# Shaping a minibinder for a peptidase C39 domain

The target is a peptidase C39 domain-containing protein from Rhodocyclales, and the sequence used may be just one domain of it. The binding site spans short stretches of helix and strand and several loops, with a mix of charged, polar and nonpolar side chains.

Target sequence: MKRVIQEDSTGCGLACIAMIVGTRYKTIKKQAHELLHDWPSRSRSFYTEAAHLKTLLKAHSIEYGNYRRTDNWPQIKVELAIAAINLRKNGNWHWVVFKQQNNDAYILDPRSKQEKRRDFRRARLHAYLPIRFTEHIDVLTHKKP

The starting design, an 85-residue helical minibinder: MSPESFRRLVERGFAVAAAIARANGVSEEDIRRLRERLERAVGNFDEDGVKDHLAMRLLALGVPSAEVDEFERQYMAIVREERAQ

All structures and binding outcomes here are computational estimates, and none has been measured. Each variant is built from the best design so far, called the reference, and compared with it.

## 1. Asp52Arg

What happens when Asp52Arg reverses a charge in the binder's third helix? The edit is predicted to impair binding severely. Asp52 forms a salt bridge with the target's Lys54 and rests against its Tyr67, whereas the variant has no reliable bound pose. Arginine probably replaces an attraction to the lysine with repulsion, and it needs more room. Asp52 stays.

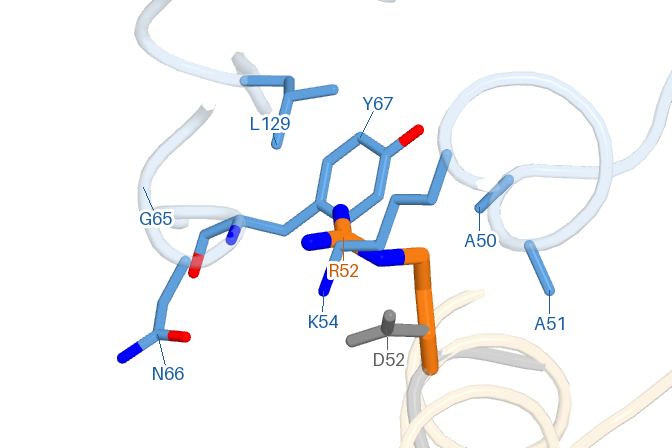
Asp52Arg overlaid on the reference pose near the target's Lys54 and Tyr67, with the old side chain gray, the new one orange and target residues blue. The close-ups each come from a single predicted structure, whose polar contacts are dashed; a bond that most other predictions lack is treated as absent in the text.

## 2. Leu59Arg and Asp69Tyr

How does the binder fare with Leu59Arg in helix 3 and Asp69Tyr in helix 4? Predicted affinity is far lower, and no convincing complex forms. In the reference, Leu59 lies against the target's Arg69 and His126, while the binder's Asp69 pairs with that same arginine. Adding a positive charge and removing a negative one could both be costly here, but this variant cannot separate them. Neither edit is kept.

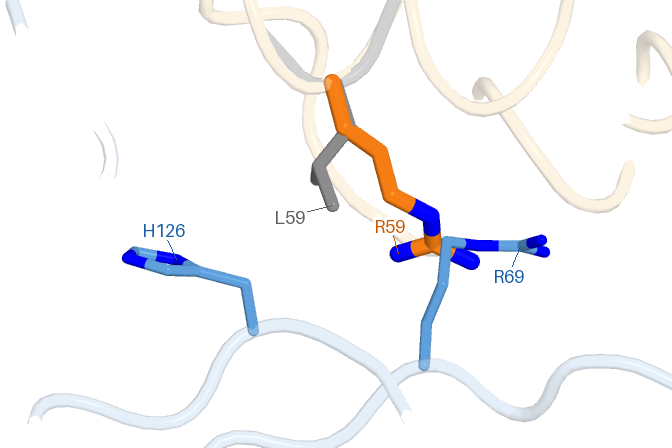
Leu59Arg laid onto the reference pose beside the target's Arg69 and His126.

## 3. Met76Arg

Does Met76Arg, farther along helix 4, make a difference? Predicted binding is essentially unchanged. Neither side chain makes steady contact with the target, which probably explains the tolerance. The binder's Ser65 loses its hydrogen bond to the target's Arg69, at no evident cost. The reference keeps Met76.

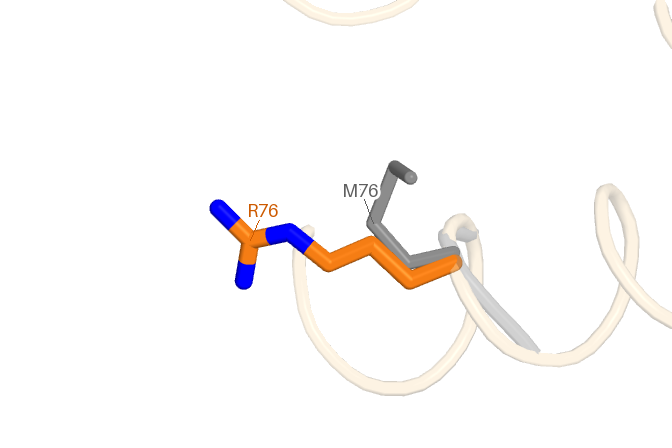
Met76Arg, with the earlier binder laid onto the new pose and no target residue near enough to draw.

## 4. Leu59Lys

What does Leu59Lys do on its own? It is predicted to weaken binding greatly. The leucine's fit against the target's Arg69 and His126 gives way to an uncertain pose. Lysine has a long hydrocarbon stem, but its charged tip is probably unwelcome in a partly buried spot beside an arginine. Leu59 remains.

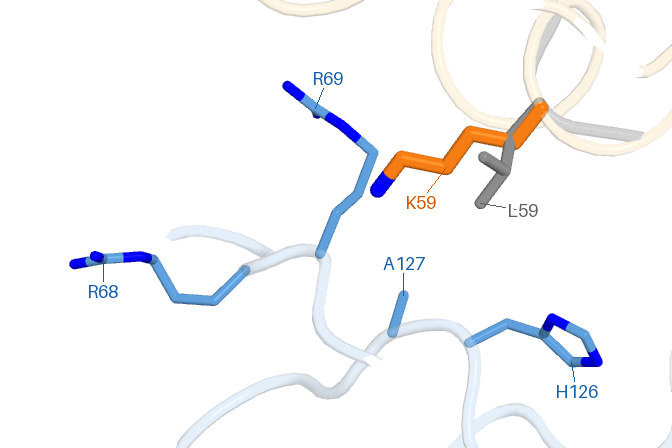
Leu59Lys overlaid on the reference pose near the target's Arg69 and His126.

## 5. Asp52His and Leu59Phe

What comes of two aromatic rings in helix 3, through Asp52His and Leu59Phe? The pair is predicted to impair binding. His52 still touches the target's Tyr67 but makes no salt bridge with Lys54. Phe59 keeps the contact with His126 and trades the target's Arg69 for Leu87, while the binder's Met56 and Arg57 shift their contacts. The missing salt bridge is a plausible cause, though the larger ring at 59 may contribute. Both edits are dropped.

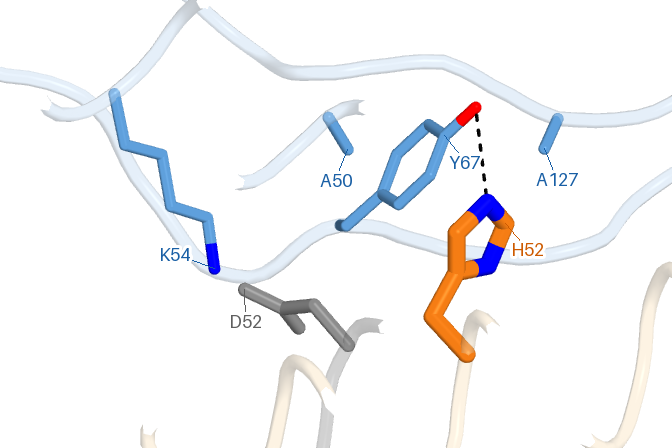
Asp52His with the target's Ala50, Lys54, Tyr67 and Ala127.

## 6. Arg37Lys

Does it matter if Arg37Lys swaps one basic residue for another in helix 2? Predicted affinity stays about level. Arg37 forms a salt bridge with the target's Glu49 but also lies against its like-charged Arg44, and Lys37 holds neither contact. Losing an attraction and a repulsion together may roughly cancel. Arg37 is retained.

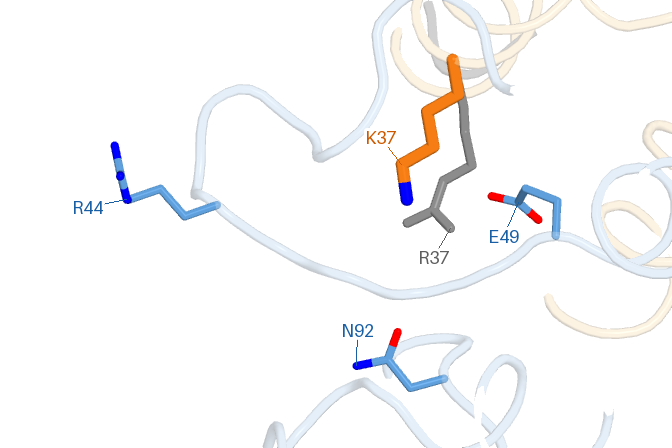
Arg37Lys near the target's Arg44, Glu49 and Asn92.

## 7. Asp52Glu and Glu72Pro

What follows from Asp52Glu in helix 3 together with Glu72Pro in helix 4? The pair is predicted to strengthen binding greatly. Glu52 preserves the contacts with the target's Lys54 and Tyr67, while Pro72 gives up a salt bridge to Arg69. Elsewhere, the binder's His53 gains a hydrogen bond to Glu49, Arg57 settles against Gly91, Leu59 reaches Leu87, and Arg37 moves clear of the target's Arg44.

The longer glutamate may let helix 3 seat better, or proline, which tends to disrupt helices, may adjust helix 4. Neither edit can be credited alone, and both enter the new reference.

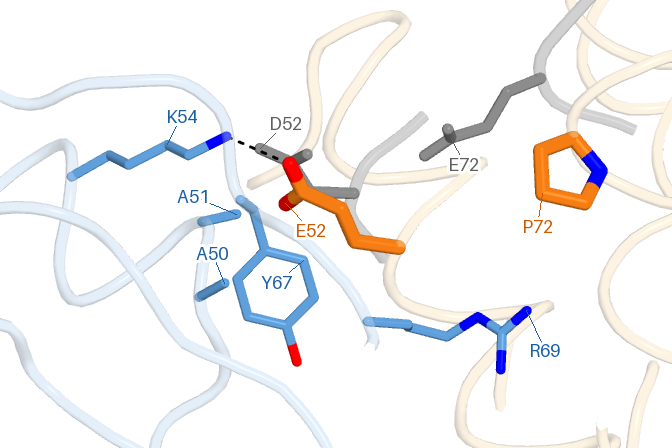
Asp52Glu and Glu72Pro with the target's Lys54, Tyr67 and Arg69.

## 8. Asp69Leu

What is the effect of Asp69Leu, a nonpolar swap of similar size in helix 4? Predicted affinity falls sharply, leaving no dependable pose. Leucine cannot reproduce the aspartate's salt bridge to the target's Arg69. With Glu72 already gone, that arginine probably relies on the binder's Asp69 to balance its charge. The aspartate stays.

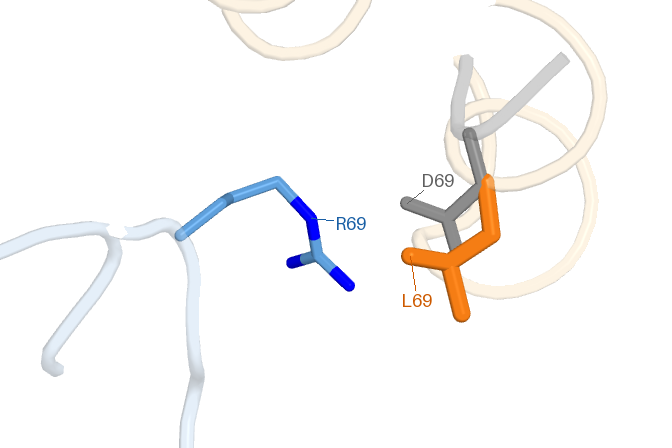
Asp69Leu beside the target's Arg69.

## 9. Asn44Leu and Ser65Gln

How do Asn44Leu in helix 2 and Ser65Gln in helix 4 play out? Together they are predicted to impair binding heavily, and the binder finds no clear placement. Asn44 donates or accepts a hydrogen bond at the backbone of the target's His37 and nestles against His37 and His52, while Ser65 only grazes Arg69. Leucine's inability to hydrogen-bond is the likelier problem, although the glutamine is not tested separately. The reference is unchanged.

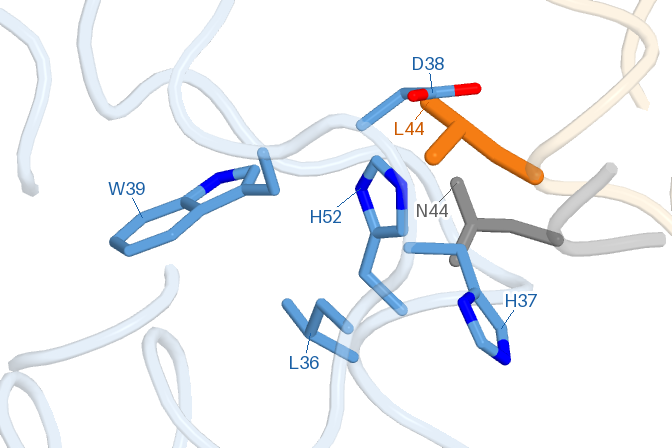
Asn44Leu among the target's Leu36, His37, Asp38 and His52.

## 10. Phe45Leu

And what about Phe45Leu, in the loop between helices 2 and 3? This edit is predicted to weaken binding substantially. Phe45 sits against the target's Ala51, which the smaller leucine only brushes, and the binder's Leu59 loses touch with His126. The broad ring seems to fill space that leucine cannot, perhaps also steadying helix 3. Phe45 is kept.

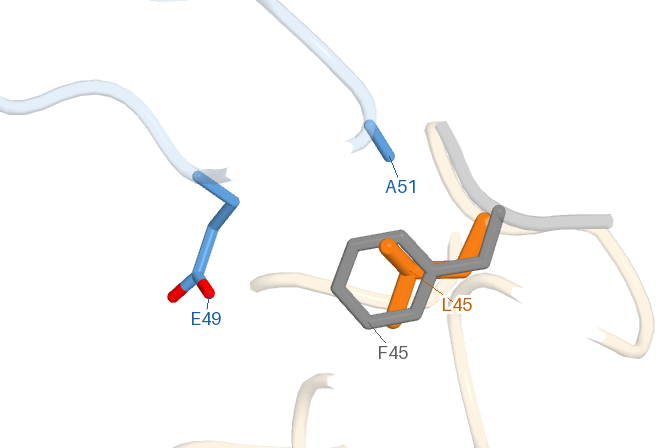
Phe45Leu next to the target's Glu49 and Ala51.

## 11. Asn44Asp

What changes when Asn44Asp turns an amide into an acid? The edit is predicted to improve binding. Asp44 keeps the asparagine's contacts, adds a hydrogen bond to the backbone of the target's Asp38, and touches Leu36. The binder's Met56 also reaches Leu87, and Ser65 hydrogen-bonds to Arg69 again. A carboxylate is a good acceptor for backbone NH groups, which likely suits this target loop. This variant becomes the reference.

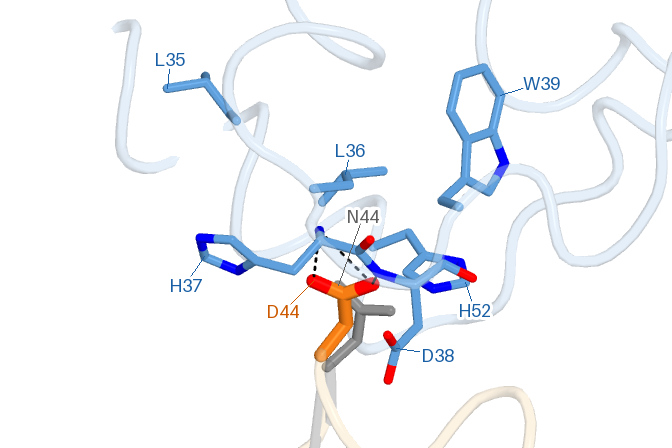
Asn44Asp against the target's Leu36, His37, Asp38 and His52.

## 12. Ala41Glu

How does helix 2 respond to another acid, through Ala41Glu? Predicted affinity is much lower. Ala41 makes only glancing contact with the target's Asp38. Glu41 gains a salt bridge with the target's Arg44 but comes close to its negatively charged Glu49, and the binder's Met56 loses contact with His126. Repulsion and added bulk may outweigh the new pairing, so a salt bridge has to be judged along with its neighbors. Ala41 stays.

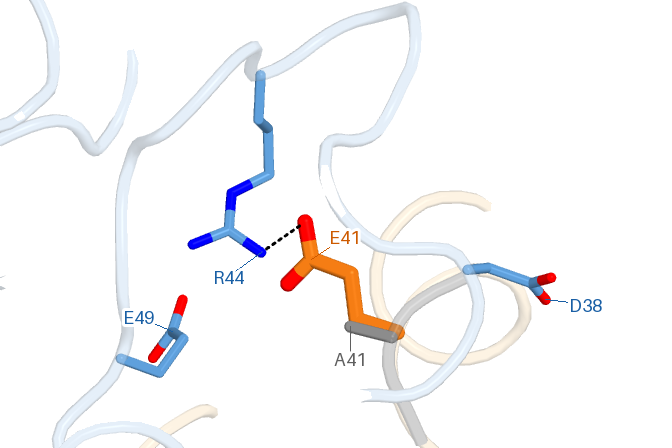
Ala41Glu amid the target's Asp38, Arg44 and Glu49.

## 13. Ala41Gly and His53Arg

What results from pairing Ala41Gly in helix 2 with His53Arg in helix 3? The combination is predicted to weaken binding markedly. Gly41 has no lasting target contact, Arg53 replaces the histidine's hydrogen bond to the target's Glu49 with a salt bridge, and the binder's Arg37 loses a hydrogen bond to Asn92. These changes do not readily explain so large a drop. Glycine may loosen its helix, or arginine may crowd the binder's Arg57, which also pairs with Glu49. Neither edit is adopted.

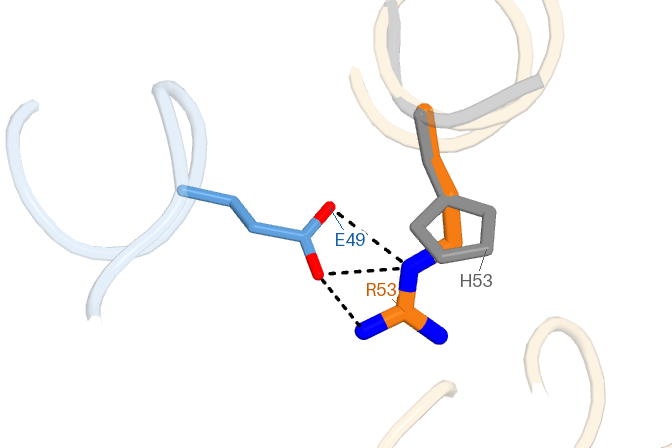
His53Arg beside the target's Glu49.

## 14. Asp69Tyr

What does Asp69Tyr do without an accompanying edit? It is predicted to impair binding drastically, with no trustworthy complex. Tyrosine can stack against arginine, but here it is no substitute for the salt bridge to the target's Arg69. Taken with the leucine result, this suggests that the negative charge is what matters. The binder keeps Asp69.

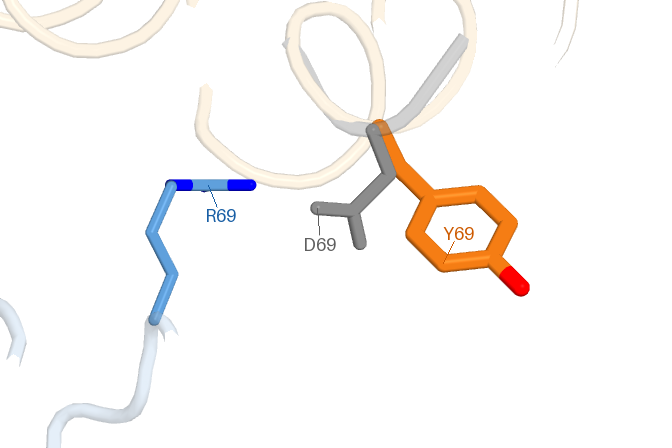
Asp69Tyr laid onto the reference pose by the target's Arg69.

## 15. Asp44Lys and Met56Leu

Where do Asp44Lys in helix 2 and Met56Leu in helix 3 leave the design? Predicted affinity is far lower, and the pose is unresolved. Lysine cannot accept the hydrogen bonds that Asp44 takes from the backbone of the target's His37 and Asp38. Branched leucine may also fit less well than flexible Met56 among the target's Leu87, Trp93 and His126. Either could be responsible, and both are discarded.

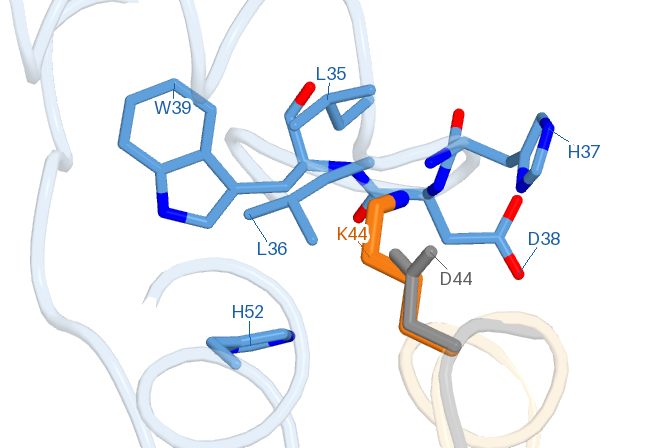
Asp44Lys overlaid on the reference pose near the target's His37, Asp38 and His52.

## 16. His53Phe and Arg57Gln

What if helix 3 carries both His53Phe and Arg57Gln? They are predicted to weaken binding severely, and no well-defined complex emerges. His53 hydrogen-bonds to the target's Glu49, while Arg57 forms a salt bridge with it and a hydrogen bond to the backbone of Gly91. Phenylalanine offers no hydrogen bond and glutamine no charge, so Glu49 is probably left poorly partnered. The reference stands.

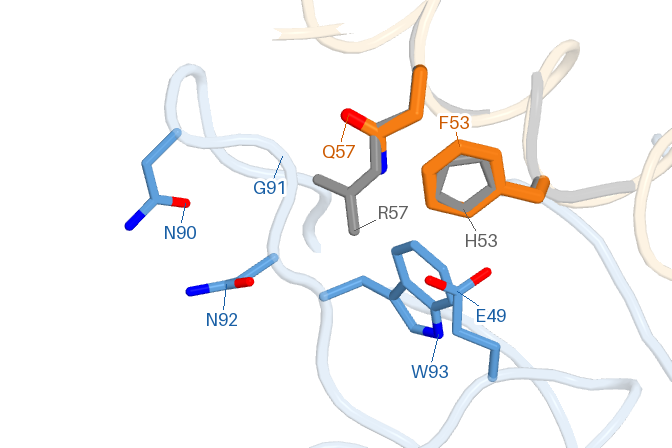
His53Phe and Arg57Gln laid onto the reference pose near the target's Glu49, Gly91 and Trp93.

## 17. Met56Leu and Leu59His

How do Met56Leu and Leu59His, a helical turn apart, affect the design? Predicted affinity drops steeply, with no credible pose. Met56 and Leu59 jointly cover the target's Leu87 and His126, and Met56 also meets Trp93. Reshaping one and making the other polar probably spoils this fit, although their separate effects are unknown. Neither is carried forward.

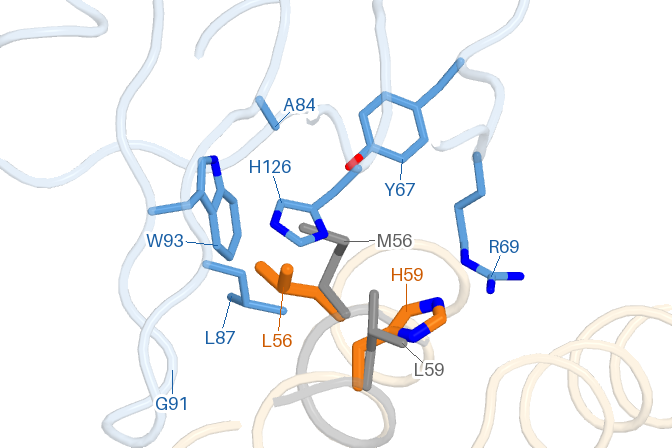
Met56Leu and Leu59His overlaid on the reference pose by the target's Leu87, Trp93 and His126.

## 18. Leu59Asn and Ser65Asp

What do Leu59Asn in helix 3 and Ser65Asp in helix 4 bring? The pair is predicted to impair binding greatly, leaving the binder's placement uncertain. Ser65 hydrogen-bonds to the target's Arg69, where an aspartate might seem suitable. Any such benefit could be masked by small, polar asparagine replacing the leucine against the target's Leu87 and His126. Both edits are set aside.

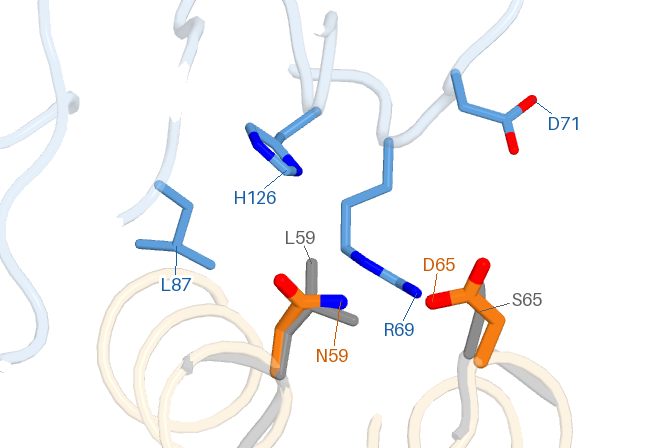
Leu59Asn and Ser65Asp laid onto the reference pose near the target's Arg69, Asp71, Leu87 and His126.

## 19. Arg57Met and Leu59Asn

What happens with Arg57Met and Leu59Asn together in helix 3? Predicted affinity is much lower, and the binder shifts position. Met57 loses the arginine's contacts with the target's Glu49 and Gly91 and merely skims Asn103 and Ala105. Asn59 leaves Leu87 and His126, hydrogen-bonding instead to Lys77, Gln100 and the backbone of Ile76. These new contacts apparently cannot make up for the ones lost, and the reference is retained.

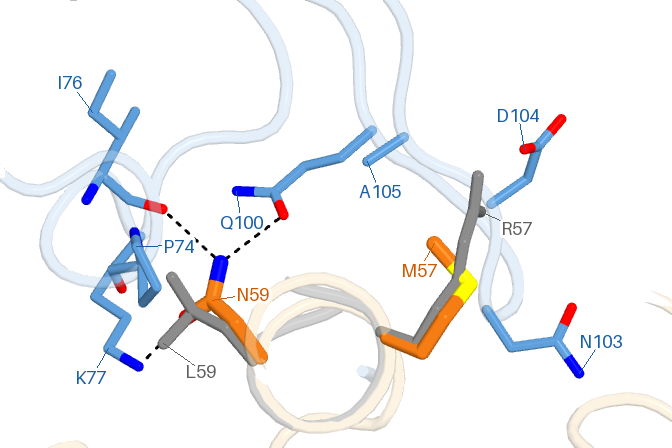
Arg57Met and Leu59Asn near the target's Ile76, Lys77, Gln100, Asn103 and Ala105, with the earlier binder laid onto the new pose.

## The final design

The best design is the variant from step 11, carrying Asn44Asp, Asp52Glu and Glu72Pro. Its predicted affinity is far higher than that of the starting design, and its interface is modelled with confidence.

Final sequence: MSPESFRRLVERGFAVAAAIARANGVSEEDIRRLRERLERAVGDFDEDGVKEHLAMRLLALGVPSAEVDEFPRQYMAIVREERAQ

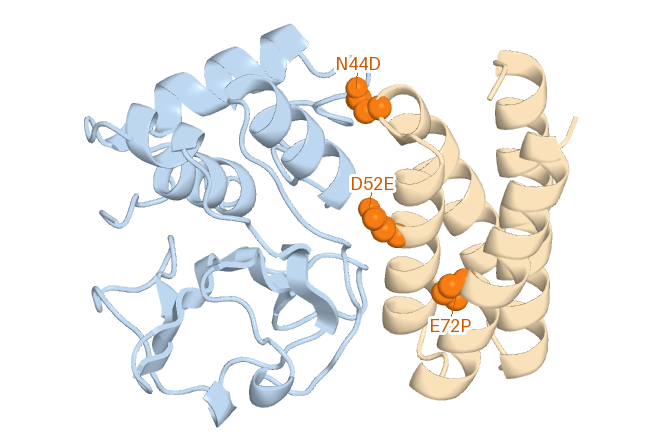
The whole final complex, with the target pale blue, the binder pale orange and side chains that differ from the start as orange spheres.

## What this target wants from a binder

The predictions favor acidic residues at three binder positions: Asp44 against the backbone of the target's His37 and Asp38, Glu52 facing Lys54, and Asp69 facing Arg69. Glu52 arrives together with Pro72, so its advantage over aspartate is uncertain.

They also favor well-fitted nonpolar side chains, with Phe45 against the target's Ala51, and Met56 and Leu59 on the patch around Leu87 and His126. The binder's His53 and Arg57 supply a hydrogen bond and a positive charge to the target's Glu49. Support for Met56, His53 and Arg57 comes only from paired edits. Alanine fares best of the residues tried at binder position 41, while 37 and 76 each tolerate the swap tested.

The changes to avoid, on these predictions, are a positive charge at binder position 52 or 59, loss of the acid at 69, a smaller side chain at 45 and glutamate at 41. Polar residues at 59, and leucine or lysine at 44, also look unfavorable, though they appear only alongside other edits.